# Mutating a minibinder against a Ponticaulis DUF3291 domain-containing protein

Target, a DUF3291 domain-containing protein from Ponticaulis: MPDYHLAQINIAKFRKSRAHPDNRDFYAAIESVHKAADEHAGFVWRWTEDDMPVAIRQFRNPKITINMTVWESLEALGAFAYRQSNHKTVFARKDDWFEPLPVSVALWWVPAGHLPSIEEGKERLDYLETHGPSERAFTFKERFPAPVSVQR

Starting minibinder, 92 residues: SFLRAIIEFLRALIRAVRRAAARKASSSRRRRRRRSSGGFTRRELLTIIEYLEVYLEFFERAERSGDDSGVEEWFEDLEDFLKGALGIFFER

At the start, binder helices 2 and 3 face a site made of the target's helical residues P53, I56 and R57 and its loop residues S17, R18, R60 and P62. Every structure and outcome here is a computational prediction, and none is measured. Mutations always refer to the binder, and each variant is built on and compared with the incumbent, the best design so far.

## 1. R33I, E73D, D77M

Loop residue R33 has no stable target contact. In helix 3, E73 grazes target K63 and D77 rests against target S17. The variant is a far poorer predicted binder, with no reliable placement on the target. The two interface mutations are the likelier causes, but neither is isolated.

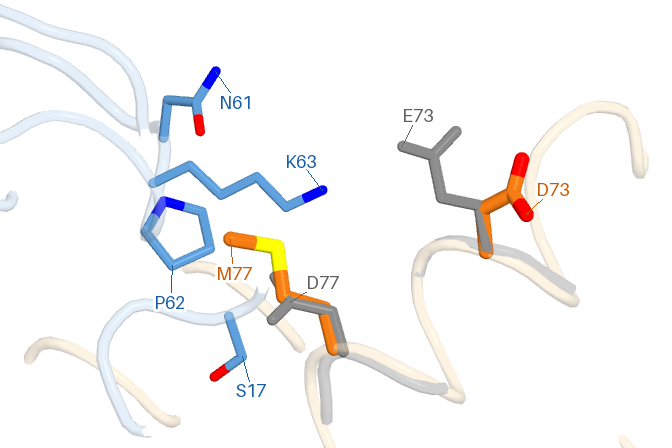
D77M and E73D overlaid on the earlier pose near target S17, P62 and K63, with old side chains gray, new ones orange and target residues blue. Only one of the repeated predictions is pictured each time, with dashes for its possible hydrogen bonds; only those that persist from model to model count as bonds in the text.

## 2. E57Y

E57, in helix 2, forms a salt bridge with target R60. The mutation is predicted to destabilize the complex severely, and no dependable pose emerges. Tyrosine is bulky and neutral, so loss of the charge pair is a plausible reason.

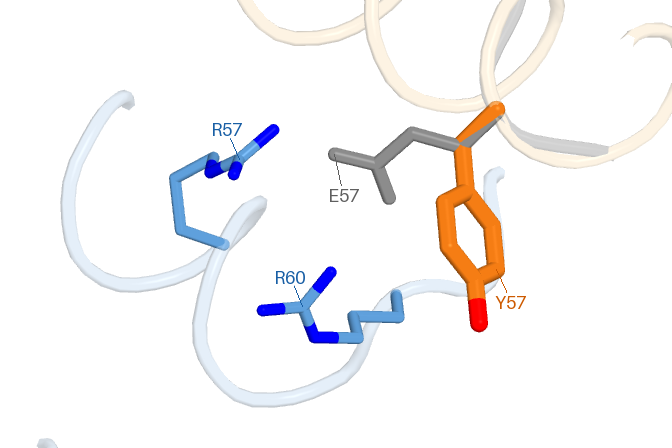
E57Y overlaid on the earlier pose beside target R57 and R60.

## 3. E50G

E50, in helix 2, lies against target P53, I56 and R57 and forms a salt bridge with that arginine. The variant comes out ahead in the prediction and becomes the incumbent. G50 only brushes target I56, so added contact cannot explain the gain. Perhaps a long, charged side chain beside nonpolar proline and isoleucine costs more than its salt bridge returns.

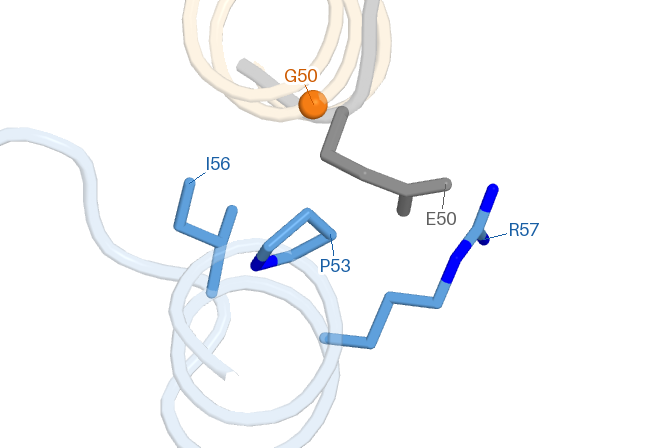
E50G with target P53, I56 and R57.

## 4. R42Y, V71A, E79R

R42 in helix 2 and V71 and E79 in helix 3 make no consistent contact with the target. The combination is computed to be favorable, and all three mutations carry forward. The new residues do not engage the target either, leaving the gain unexplained.

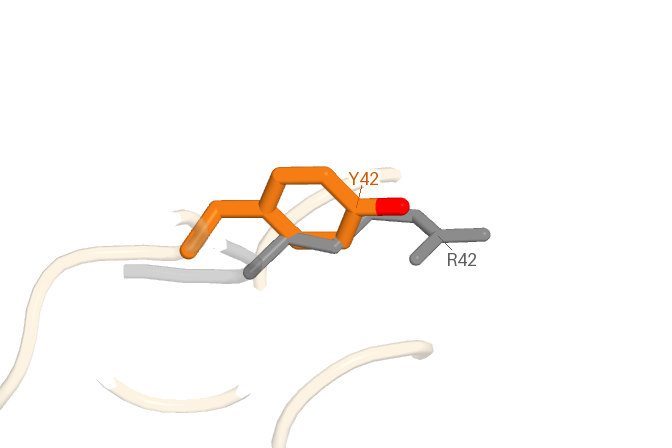
R42Y, with no target residue close enough to draw.

## 5. R18K, T47I, D77A

Binder R18, in helix 1, has no regular target partner. T47 in helix 2 touches target M52, while D77 touches target S17 and K63. This variant is a better predicted binder and takes over as the incumbent.

The binder shifts, placing I47 against target D50 and A77 against target P62. Binder Y51 gains target P53 but loses its hydrogen bond and packing with target R18. Binder V54 gains target P53 and R57, and binder R43 stops packing against target D50. A small nonpolar alanine may suit the proline ring better than aspartate, though no single mutation can take the credit.

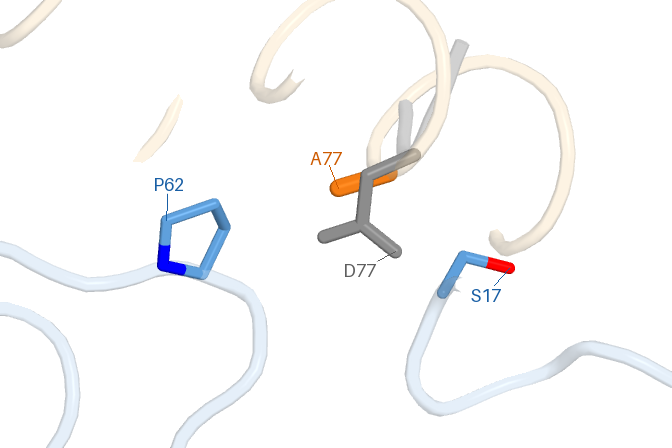
D77A near target S17 and P62, with the old binder overlaid on the new pose.

## 6. E76N, A77N, D80E

Along helix 3, E76 grazes target S17, A77 meets target P62, and D80 packs against and hydrogen-bonds to target S17. The variant comes out far behind in the prediction.

N76 has no stable contact, N77 moves to target S17, and E80 only skims target S17, A19 and H20, without the hydrogen bond. The pose shifts, with binder I47 meeting target M52 and binder Y51 returning to target R18. The larger side chains at 77 and 80 may fit this target loop poorly.

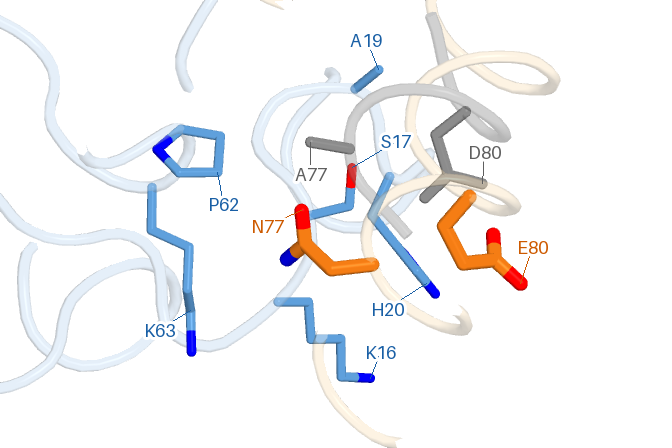
D80E and A77N with target S17, A19, H20 and P62.

## 7. E91D

E91 sits in a loop near the binder's C terminus, without a lasting target contact. The mutation is computed to be neutral, and the incumbent stays. D91 keeps the charge and also finds no partner, consistent with the lack of effect.

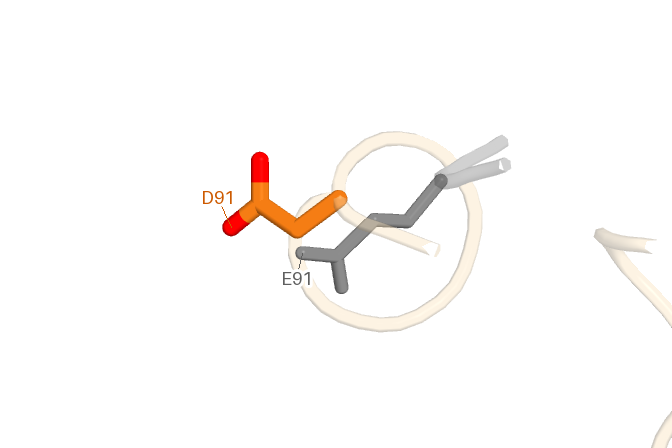
E91D, with no target residue within drawing range.

## 8. L46I, E57D, F81L

In helix 2, L46 has no stable contact, and E57 now pairs with target R57. F81 in helix 3 brushes target A19. The variant comes out about level in the prediction and is not adopted.

D57 keeps the salt bridge and packs against target R57, while I46 and L81 behave like their predecessors. Binder E73 and A77 lose their packing with target P62. Position 57 appears to tolerate a shorter side chain that keeps the negative charge.

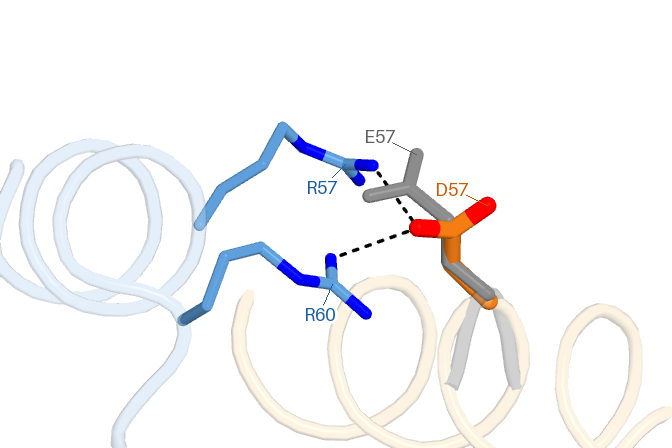
E57D with target R57 and R60.

## 9. E57A, E76S, A77M

E57 pairs with target R57, E76 lightly touches target S17, and A77 rests on target P62. These mutations are expected to reduce affinity sharply, and the binder has no convincing pose. Removing the salt bridge and crowding the proline with methionine could each contribute.

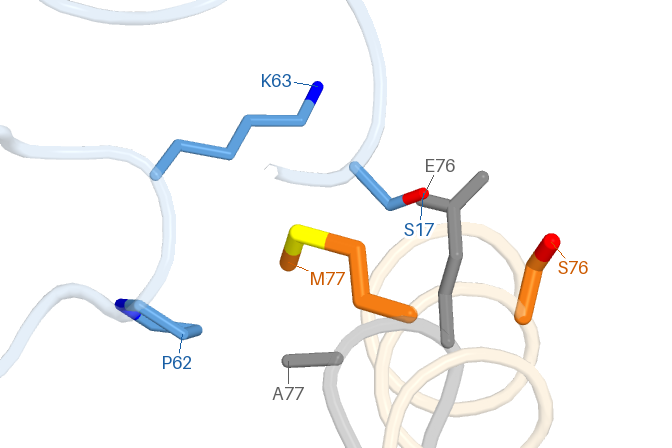
A77M and E76S with target S17, P62 and K63.

## 10. I47T, E73K, E76D

I47 contacts target D50, and E76 grazes target S17. E73 forms salt bridges with target K13 and K63 and lies against target P62 and K63. The set is computed to be highly unfavorable, leaving no reliable binding mode. A lysine facing two target lysines suggests charge repulsion, although the other mutations may share the blame.

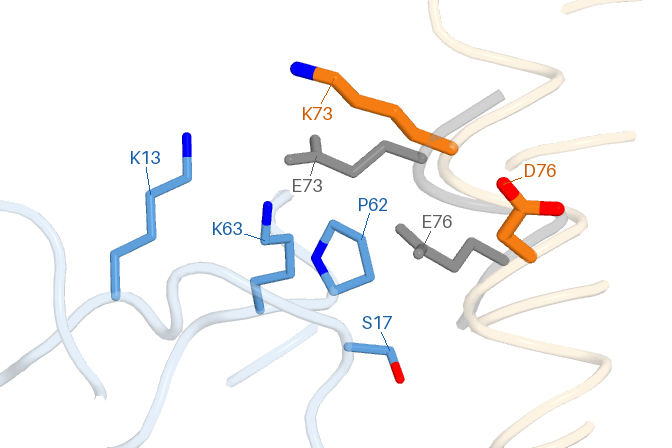
E73K and E76D overlaid on the earlier pose near target K13, S17, P62 and K63.

## 11. R11K

R11, in helix 1, has no persistent target contact. Predicted binding is essentially unchanged, so the incumbent stands.

K11 makes no stable contact either, yet the pose moves. Binder Y42 and L46 reach target E49, and Y42 hydrogen-bonds to target D50. Binder R43 and I47 give up target D50, and binder Y51 leaves target P53. These exchanges may offset one another, but the contacts do not explain why the shift occurs.

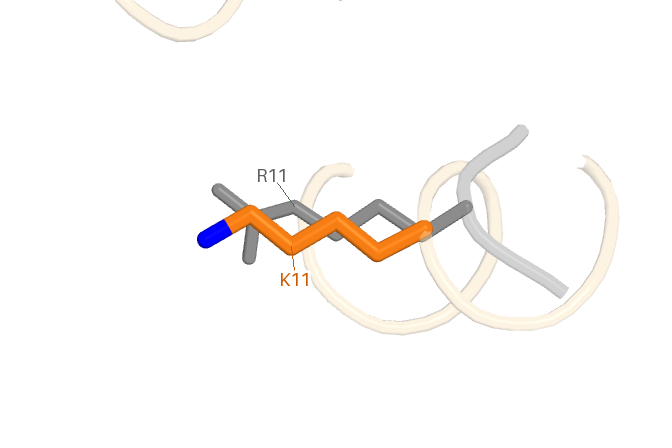
R11K, with the old binder overlaid on the new pose and no target residue near enough to draw.

## 12. E73Y, A77L, D80N

E73 bridges target K13 and K63, A77 touches target P62, and D80 hydrogen-bonds to target S17. The result is a much poorer predicted binder that cannot be placed with confidence. Helix 3 loses two acids and gains two bulky side chains, so both charge and fit may suffer.

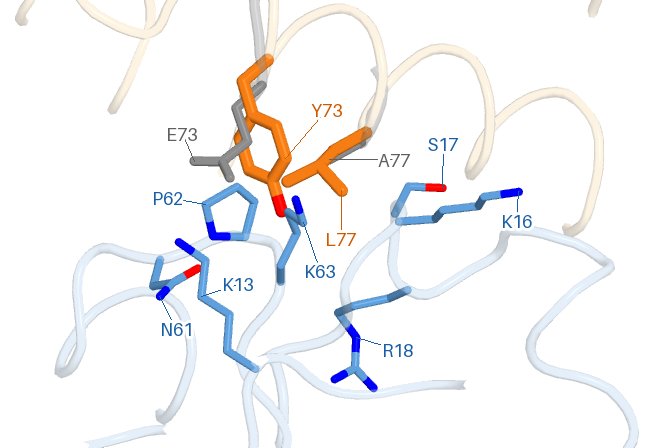
E73Y and A77L overlaid on the earlier pose near target K13, S17, P62 and K63.

## 13. L56S, R61E, F89D

L56 and R61 in helix 2 and F89 in a loop all lack stable target contacts. Together the mutations are predicted to stabilize the complex, and the variant becomes the incumbent.

None of the new residues engages the target, and binder V54 loses target P53, so the contacts do not account for the gain. A more negative binder may better complement a site rich in arginine and lysine.

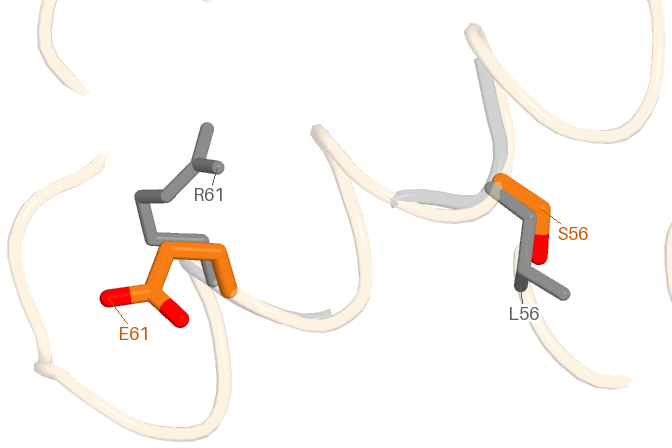
R61E and L56S, with no target residue close enough to show.

## 14. R43A, Y51N, E57H

On helix 2, R43 forms a salt bridge with target D50, Y51 covers target M52, P53 and I56, and E57 pairs with target R57. The variant falls far behind in the prediction and has no trustworthy pose. Two charge pairs and an aromatic packing surface disappear at once, and any of them could matter.

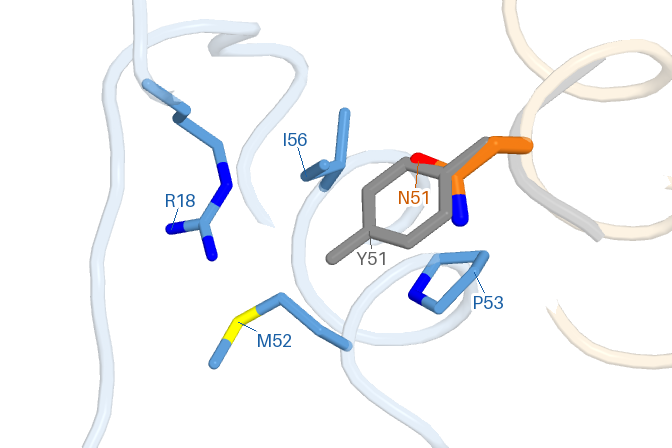
Y51N overlaid on the earlier pose with target R18, M52, P53 and I56.

## 15. E57Y

In this incumbent, E57 pairs with target R57, whereas before variant 2 its partner is target R60. The mutation is again expected to reduce affinity greatly, with no settled pose. The same result in two backgrounds, alongside the tolerated aspartate, suggests that these target arginines favor an acid opposite them.

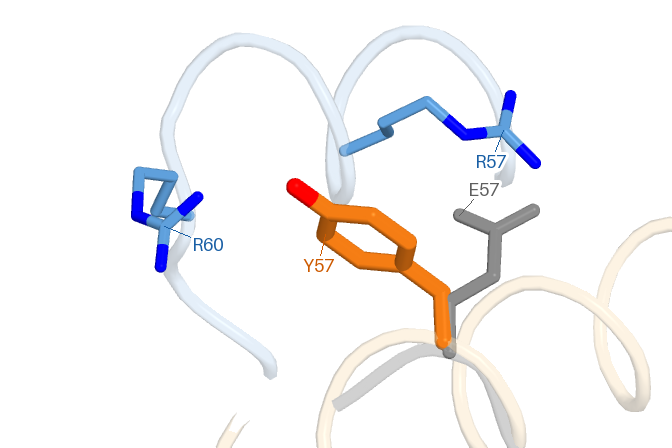
E57Y superimposed on the earlier pose near target R57 and R60.

## 16. V54I, E57Y, E73D

V54 in helix 2 sits against target I56 and R57, E57 pairs with target R57, and E73 bridges target K13 and K63. The combination is computed to be strongly unfavorable and yields no reliable placement. E57Y alone is enough for that outcome, so little can be inferred about its companions.

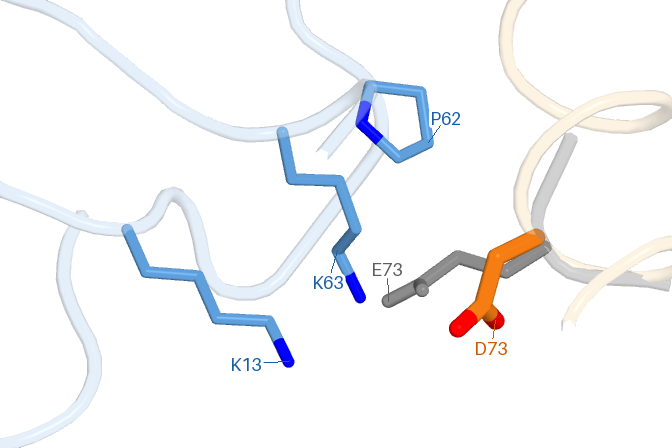
E73D overlaid on the earlier pose with target K13, P62 and K63.

## 17. V54I, W74Y, D80V

V54 touches target I56 and R57. In helix 3, W74 spans target I56, R60, N61 and P62, while D80 hydrogen-bonds to target S17 and lies against target S17 and A19. The variant is a far poorer predicted binder, and the incumbent stays.

In a shifted pose, I54 meets target R60 and P62, and Y74 merely grazes target P62. V80 touches target S17, A19 and H20 without a hydrogen bond. Binder I47 trades target D50 for M52, and binder Y51 leaves target M52 and P53 for R18. The smaller ring at 74 and the missing hydrogen bond are plausible causes, though the effects cannot be separated.

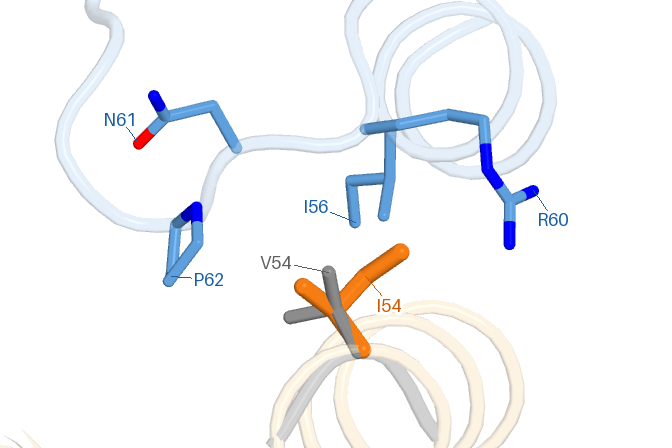
V54I near target I56, R60, N61 and P62, with the old binder overlaid on the new pose.

## The final design

The best design is variant 13, which carries R18K, R42Y, T47I, E50G, L56S, R61E, V71A, D77A, E79R and F89D. It is a far better predicted binder than the start, and its interface is modelled with confidence.

Final sequence: SFLRAIIEFLRALIRAVKRAAARKASSSRRRRRRRSSGGFTYRELLIIIGYLEVYSEFFEEAERSGDDSGAEEWFEALRDFLKGALGIDFER

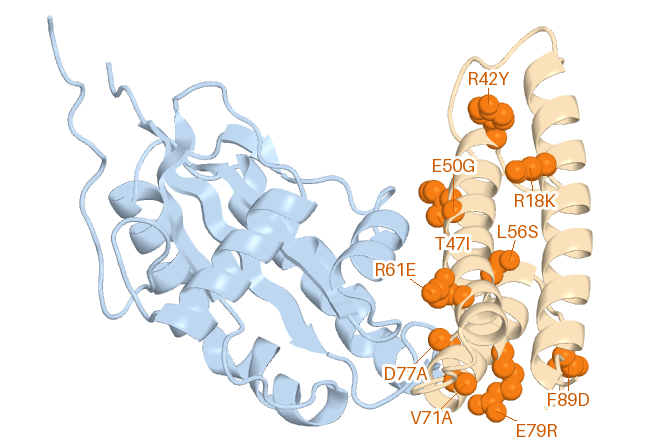
The final complex, with the target pale blue, the binder pale orange and side chains that differ from the start as orange spheres.

## What this target wants

The predictions favor a nonpolar center, with binder Y51, V54 and W74 covering target M52, P53, I56 and P62 between them. Variants that shrink either aromatic residue fare badly, though always alongside other mutations. Nearby, small side chains are favored: glycine beats glutamate at 50 on its own, and every variant replacing A77 with something larger falls far behind.

Around that center, the predictions favor complementary polar groups. The clearest case is an acid at binder position 57, facing target R57. With less direct support, they favor glutamate at 73 for target K13 and K63, aspartate at 80 for target S17, and binder R43 and I47 beside target D50.

The predictions argue against removing the acid at 57, placing positive charge or bulk at 73, and enlarging 77. Positions outside the interface also deserve attention, since two favorable variants mutate only residues with no stable target contact.